The starting minibinder covers a small surface near the C-terminus of its target, a Bacteroidota co-chaperone DjlA N-terminal domain-containing protein. This patch consists of a helix and the loop leading into it.

Target sequence: MSQINFKQAVYAAMVAVAGEDEEVTKQEQRRVDTVFDHFMKLGDKEKKGVMDIWKAKQKDEFTKFVVSELKAYPKPDQMEAYMRIAQYINYAKNEYNQSSNVKLENGVDKARIEITKYWDRANVIKEQLDFTAIEYNAFIQKK

Starting binder, 80 residues: SKKKFIIGMIPILRGAGKIKDEARKKKMIEKYVKELLEYLKKNKFSKEETKEILEKLIAASEKDGNKEAAKVLKETLKNL

Folding the sequences together gives this model.
Amino acid sequence: MSQINFKQAVYAAMVAVAGEDEEVTKQEQRRVDTVFDHFMKLGDKEKKGVMDIWKAKQKDEFTKFVVSELKAYPKPDQMEAYMRIAQYINYAKNEYNQSSNVKLENGVDKARIEITKYWDRANVIKEQLDFTAIEYNAFIQKK
Amino acid sequence: SKKKFIIGMIPILRGAGKIKDEARKKKMIEKYVKELLEYLKKNKFSKEETKEILEKLIAASEKDGNKEAAKVLKETLKNL
């Protein structure tokens, strides 16, 4: 039996990408809410329900939970959830670019490292869902 | 539209073509081309439409220097 509705599953998917191993920072939480609320509506109680599940699970357990909840929906819904993850990551990238990040003394671009981590997490989710790259291409070209 | 779909396929094949390991590159390209054919069949693209799509993707792959994608696409076209 599904524990959360579809909008909550999309929200959870963003949290799984945004969060580090043990926590979501206040900045990351604000970004998740900003991006999510632009496309979908979810009440504070429903968001709290997702965050309670996040706090109760280890990172890998939460990712598996998100995949399991999303797989209960048809491919178009799964592709919409992934599209919202991609939108989150693009928003985060634009925020970093606007804040004029400077390379550290070791030449490492902190913004690029963080965005790469987000895509790595997003790919872990995408690889377990029921759509192919070709199906996703067709999906986004119709939008 | 068919045009937008073809345009979106180009970066998928280009990405696979950049894989350094030759065995993995070949595997990934073959997977994508197989998935492409399955999608076209499920969506009732005619043989002529499929041929046109493959020809355009072959041309794009050759332009990108993506020899493995061009090879797999040509073999697929030959076997239609």

From the binder's first helix, Phe5 and Met9 meet target Ile134, Ile12 meets Ala133 and Asn137, and Lys4 meets Gln141. From its second helix, Tyr32, Glu35 and Tyr39 also surround Ile134. Throughout, residues numbered above 80 are the target's, and all others named are the binder's.

All structures and outcomes here are model-based predictions, untested by experiment. Each variant is built on and compared with the incumbent, the best design so far, and its edits carry forward only if it replaces that design.

## Variant 1

Under p.Lys18Tyr, the predicted interface becomes neither clearly stronger nor weaker. Lys18, in the first helix, has no stable partner, whereas tyrosine lies against target Thr116 and Trp119. The binder shifts, and Met9 and Tyr32 leave Ile134, possibly offsetting the gain.

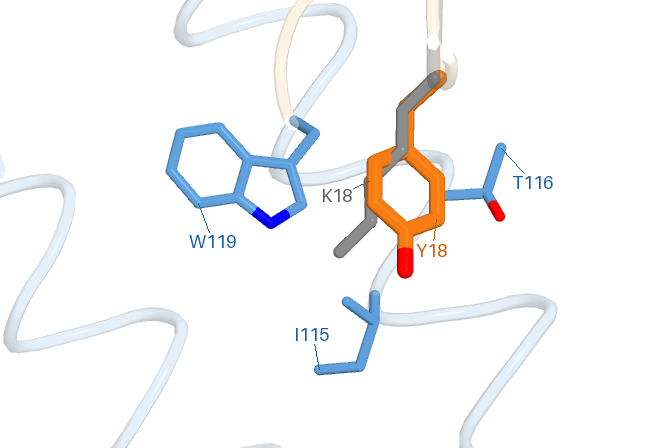
The p.Lys18Tyr edit near target Thr116 and Trp119, with the old side chain gray, the new one orange and target residues blue. Here and below, any dashes link polar atoms that lie close in one sampled model; the text counts only contacts that most of the models share.

## Variant 2

Consider p.Glu35Gln with p.Leu36Pro, which together worsen predicted binding. In the incumbent, Glu35 rests on target Thr132 and Ile134, and Leu36 grazes Ile134. The variant cannot be placed reliably. Proline may disrupt the second helix, though its effect is not isolated.

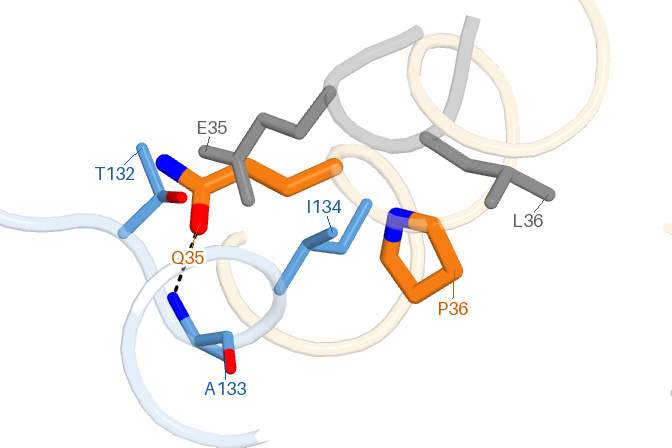
The p.Glu35Gln and p.Leu36Pro edits beside target Thr132, Ala133 and Ile134.

## Variant 3

According to the structural model, p.Phe5Met decreases binding. Phe5 contacts target Ile134, Asn137 and Ala138, and with methionine no dependable binding mode emerges. A flexible, unbranched side chain may support this end of the interface less well.

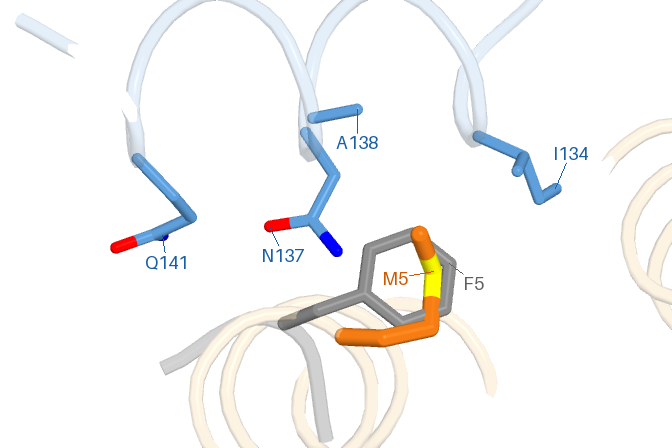
The p.Phe5Met edit overlaid on the incumbent's pose, near target Ile134, Asn137 and Ala138.

## Variant 4

The p.Gly8Tyr and p.Tyr32Leu substitutions reduce predicted affinity. Gly8 lies just within reach of target Asn137 and Gln141, while Tyr32 leans on Ile134. The new arrangement is uncertain, but crowding at position 8 or loss of the ring at 32 could be responsible.

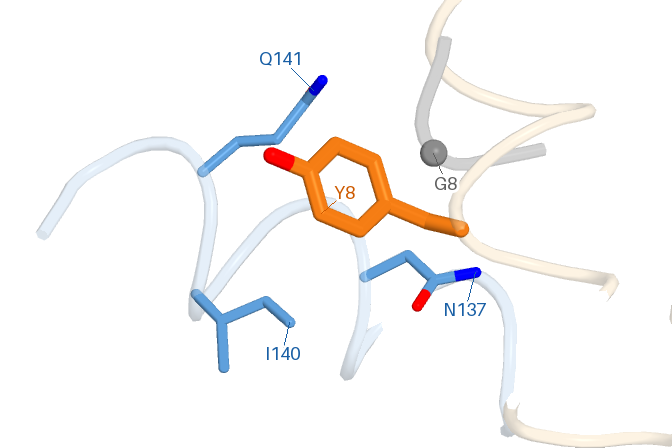
The p.Gly8Tyr edit beside target Asn137, Ile140 and Gln141.

## Variant 5

After p.Leu36Tyr, binding is expected to fall. Leu36 only brushes target Ile134, and tyrosine yields no trustworthy contacts. The larger, polar ring may fit poorly within the binder itself.

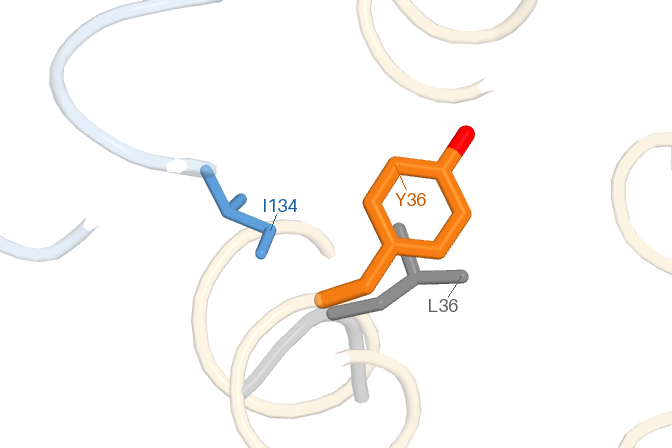
The p.Leu36Tyr edit overlaid on the incumbent's pose, near target Ile134.

## Variant 6

Under p.Arg14Tyr, p.Gly15Pro and p.Ile19Thr, the modelled interface becomes weaker. The original residues, in the first helix and following loop, have no lasting contact with the target. The variant's placement is unresolved, so contacts do not explain the loss.

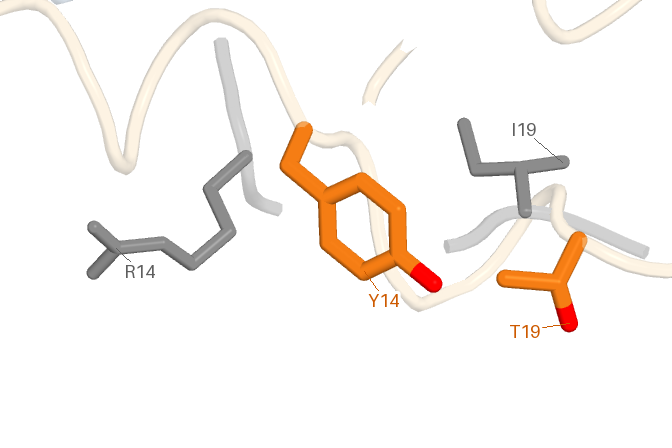
The p.Arg14Tyr and p.Ile19Thr edits on the incumbent's pose, with no target residue close enough to draw.

## Variant 7

Consider p.Met9Phe, p.Ile12Leu and p.Glu35Lys, which together worsen computed binding. All three original residues touch the target between Thr132 and Asn137, and the variant has no well-defined fit there. Altered hydrophobic shape and reversed charge are both plausible causes.

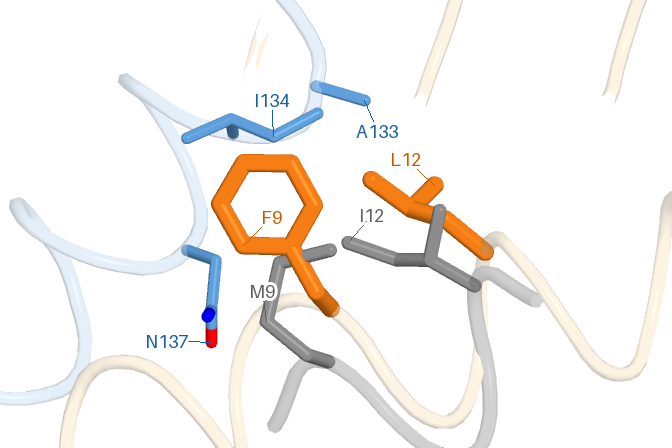
The p.Ile12Leu and p.Met9Phe edits on the incumbent's pose, near target Ala133, Ile134 and Asn137.

## Variant 8

According to the model, p.Glu35Lys with p.Leu36Tyr decreases binding. Nothing dependable replaces the contacts of Glu35 with target Thr132 and Ile134. Because p.Leu36Tyr is unfavorable alone, the lysine's contribution is unclear.

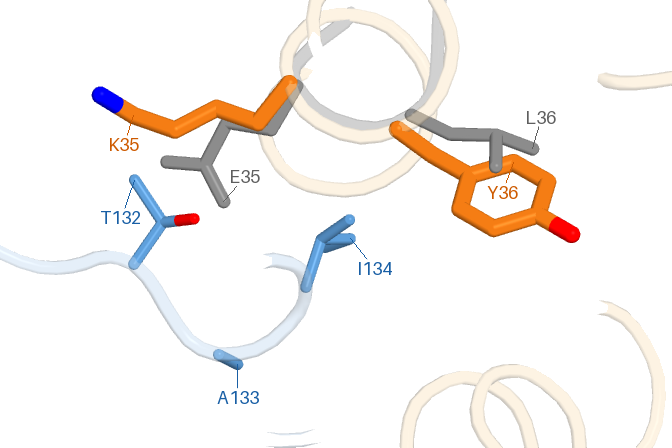
The p.Glu35Lys and p.Leu36Tyr edits on the incumbent's pose, near target Thr132 and Ile134.

## Variant 9

The p.Met9Phe, p.Met28Gln and p.Tyr32Glu substitutions reduce predicted affinity. Met9 and Tyr32 flank target Ile134, while Met28 has no regular target partner. The new geometry is doubtful, perhaps because polar residues erode the second helix's hydrophobic face.

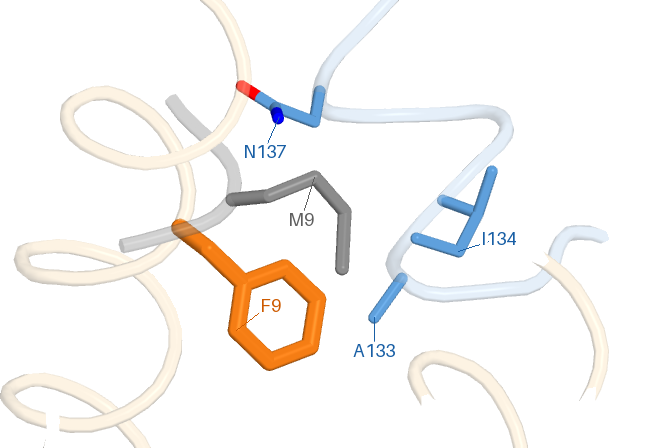
The p.Met9Phe edit beside target Ala133, Ile134 and Asn137.

## Variant 10

Predicted binding after p.Ile12Val is reduced. Ile12 sits against target Ala133 and Asn137, and shortening it by one carbon leaves the binder's position uncertain. The reach of isoleucine appears to matter here.

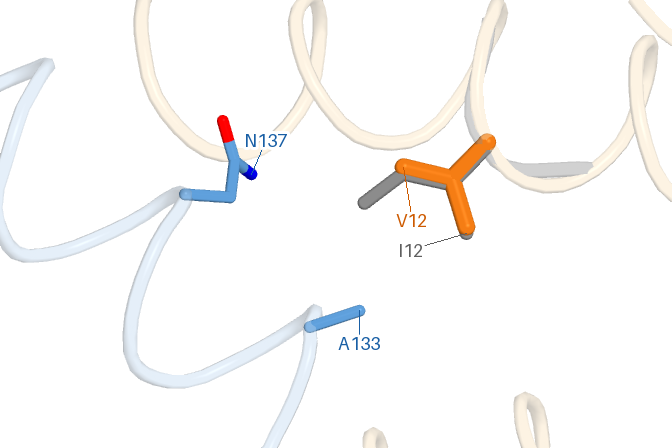
The p.Ile12Val edit on the incumbent's pose, near target Ala133 and Asn137.

## Variant 11

Under p.Gly15Pro, p.Lys18Tyr and p.Ile19Thr, the predicted interface becomes much stronger, and this variant is the new incumbent. Previously unengaged positions now meet a neighboring target helix. Pro15 rests on Trp119 and hydrogen-bonds through its backbone to Asn123, Tyr18 covers Thr116 and Trp119, and Thr19 hydrogen-bonds to Asn123. As the binder shifts, Arg24 forms a salt bridge with target Asp120, while Met9 and Tyr32 leave Ile134.

Tyr18 alone is neutral, and the other two edits fare poorly alongside p.Arg14Tyr. The gain may therefore depend on combining ring packing with nearby hydrogen bonds.

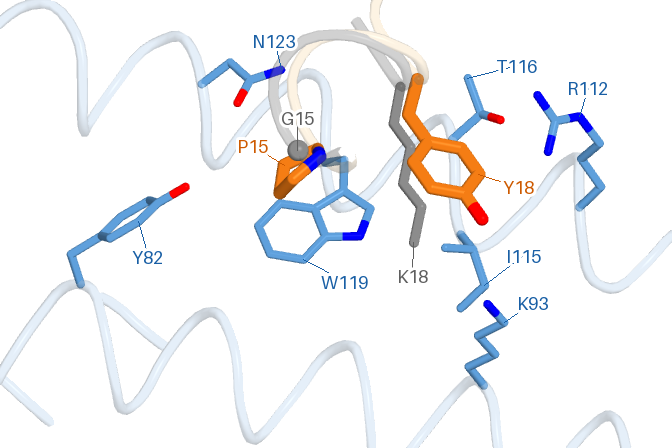
The p.Lys18Tyr and p.Gly15Pro edits in the variant's pose, near target Thr116, Trp119 and Asn123.

## Variant 12

Consider p.Pro15Tyr, p.Tyr18Ile and p.Glu35Arg, which greatly worsen predicted binding. In the incumbent, Pro15 and Tyr18 share target Trp119, and Glu35 hydrogen-bonds to the backbone of Ala133. No convincing complex forms in the model. Arginine cannot mimic glutamate as a hydrogen-bond acceptor, but changes at either patch could be responsible.

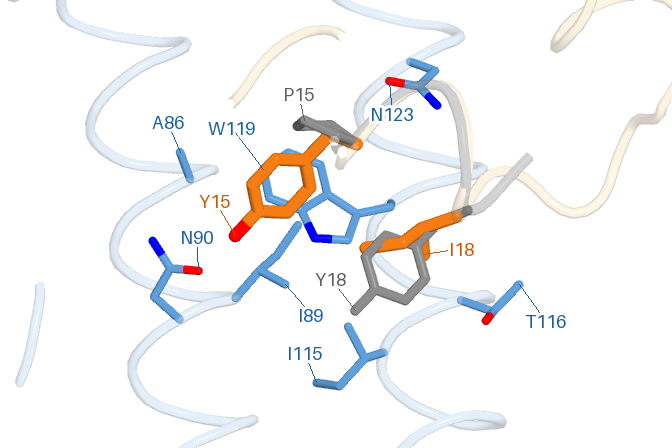
The p.Pro15Tyr and p.Tyr18Ile edits on the incumbent's pose, near target Thr116, Trp119 and Asn123.

## Variant 13

According to the model, p.Arg14Tyr with p.Glu68Lys sharply decreases binding. Neither Arg14 nor Glu68, in the fourth helix, consistently touches the target, and the variant's orientation is uncertain. Contacts offer no explanation, although p.Arg14Tyr is also present in the unfavorable variant 6.

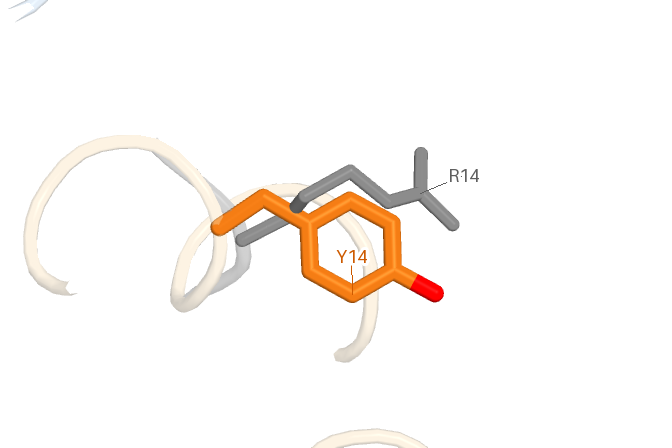
The p.Arg14Tyr edit, with no target residue close enough to draw.

## Variant 14

The p.Ile12Val, p.Tyr18Asp and p.Tyr32Phe substitutions greatly reduce predicted affinity. They shorten a side chain touching target Ala133, Tyr136 and Asn137, remove the ring against Trp119, and delete the hydroxyl that probably makes the hydrogen bond to Glu127. Any of these could explain the poorly defined complex.

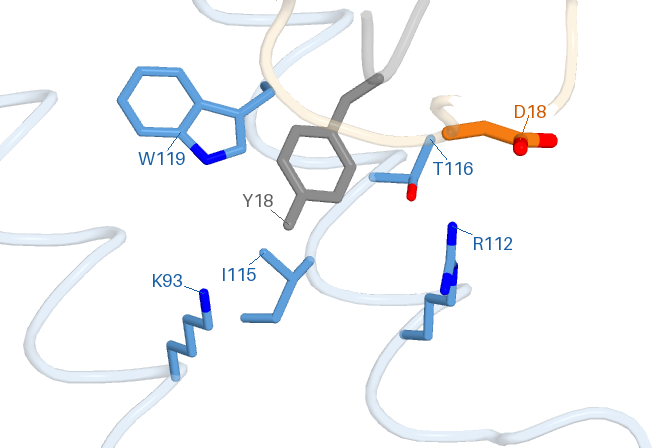
The p.Tyr18Asp edit near target Arg112, Thr116 and Trp119.

## Variant 15

After p.Phe5Gln, p.Tyr18Lys and p.Lys20Arg, computed binding is much reduced. The binder loses rings that meet target Ile134 and Trp119, and cannot be positioned with confidence. These losses may matter more than the loop edit, since Lys20 only skims Lys117 and Asp120.

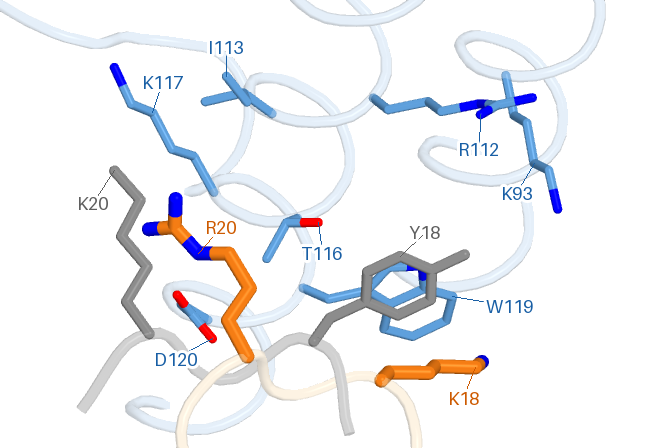
The p.Tyr18Lys and p.Lys20Arg edits near target Thr116, Lys117, Trp119 and Asp120.

## Variant 16

Under p.Pro15Trp and p.Thr19Ser, the modelled interface becomes much stronger, and both edits join the incumbent. Trp15 keeps proline's contact with target Trp119 and its backbone hydrogen bond to Asn123, and Ser19 still bonds to Asn123. Arg24 now lies against Asn123 and Val124, and Lys27 forms a salt bridge with Glu127, although Ile12 leaves Ala133 and Met28 leaves Glu127. Tryptophan's broad ring may improve packing, and removing proline may relax the helix, but the two edits are not separated.

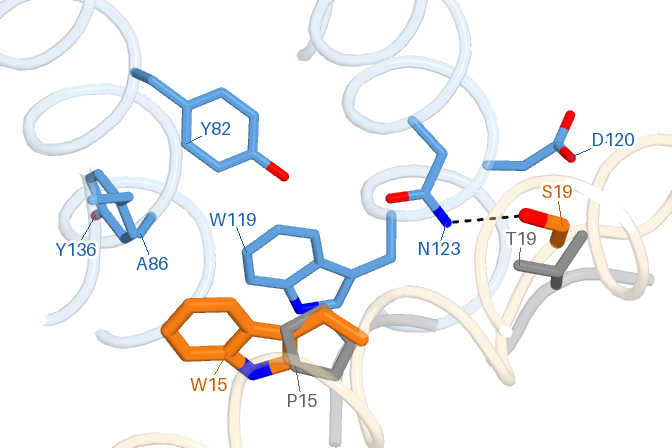
The p.Pro15Trp and p.Thr19Ser edits near target Tyr82, Ala86, Trp119 and Asn123.

## Variant 17

Consider p.Glu35Tyr with p.Leu36Ile, which greatly worsen expected binding. In the incumbent, Glu35 touches target Thr132 and bonds to the Ala133 backbone, while Leu36 contacts Ile134. The variant lacks a reliable fit, possibly through loss of the carboxylate or altered branching at position 36.

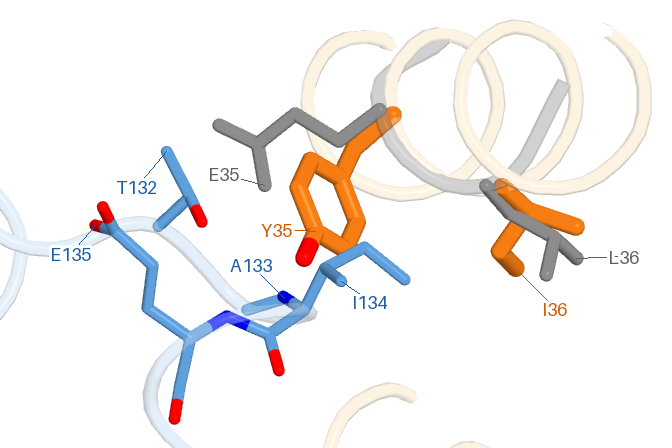
The p.Glu35Tyr and p.Leu36Ile edits on the incumbent's pose, near target Thr132, Ala133 and Ile134.

## Variant 18

According to the model, p.Glu35Ile sharply decreases binding. Isoleucine's side chain cannot hydrogen-bond to target Ala133, and the binding mode becomes uncertain. Backbone amides at the start of a helix suit a carboxylate, so this isolated edit suggests that Glu35 caps the target helix.

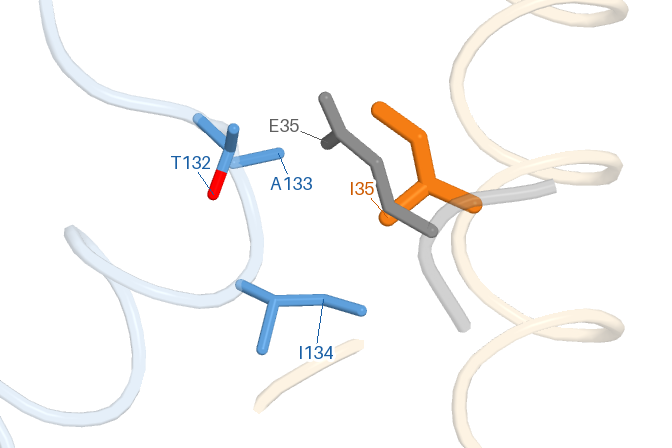
The p.Glu35Ile edit beside target Thr132, Ala133 and Ile134.

## Variant 19

The p.Phe5Leu substitution enhances predicted affinity and is retained. Leu5 keeps the backbone hydrogen bond to target Asn137 but gives up the ring's packing against Ile134, Asn137 and Ala138. Met9 and Ile12 trade Asn137 for Ala133, Trp15 reaches Tyr82, and the Arg24 salt bridge to Asp120 is lost. A compact, branched residue may let the helix settle better. Methionine's unfavorable result comes from the starting design, so the two are not directly comparable.

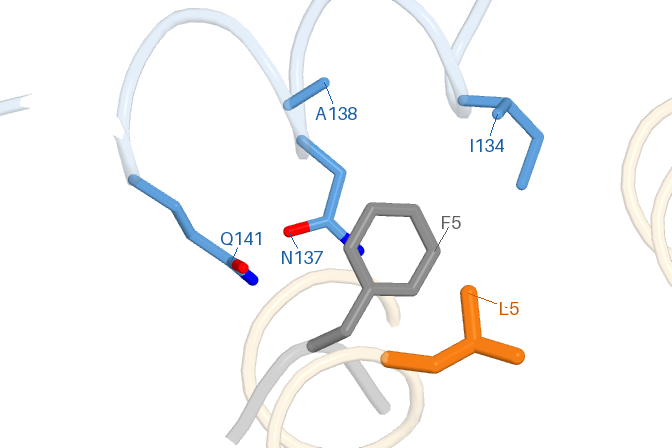
The p.Phe5Leu edit beside target Ile134, Asn137, Ala138 and Gln141.

## Overall result

Variant 19 is the best design, with far better predicted binding than the start. It carries p.Phe5Leu, p.Gly15Trp, p.Lys18Tyr and p.Ile19Ser.

Final binder: SKKKLIIGMIPILRWAGYSKDEARKKKMIEKYVKELLEYLKKNKFSKEETKEILEKLIAASEKDGNKEAAKVLKETLKNL

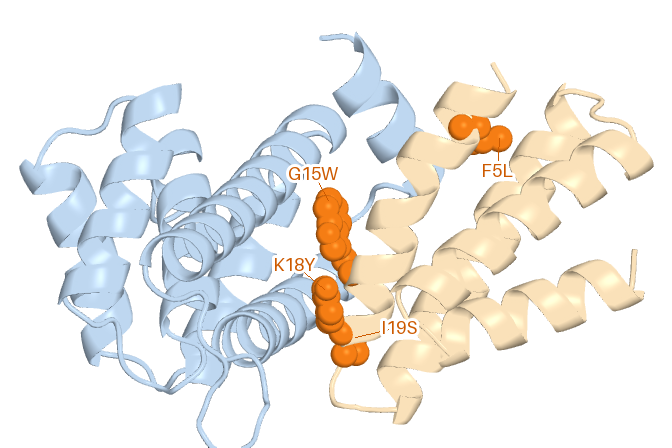
The final complex, with the target pale blue, the binder pale orange and side chains that differ from the start as orange spheres.

The predictions favor a binder that spans two patches of this target. Around target Trp119 and Asn123, they favor aromatic residues at binder positions 15 and 18 together with a small hydroxyl residue at 19. Around target Ala133 and Asn137, they favor glutamate at 35, isoleucine at 12 and, in the final setting, leucine at 5. Between the patches, binder Arg24 and Lys27 complement target Glu127, with Met28 and Tyr32 packing alongside.

Single edits argue against valine at 12, isoleucine at 35, methionine at 5 and tyrosine at 36. Less directly, because the evidence comes from combined edits, the predictions disfavor replacing Arg14, Tyr18 or Tyr32, or placing proline at 36.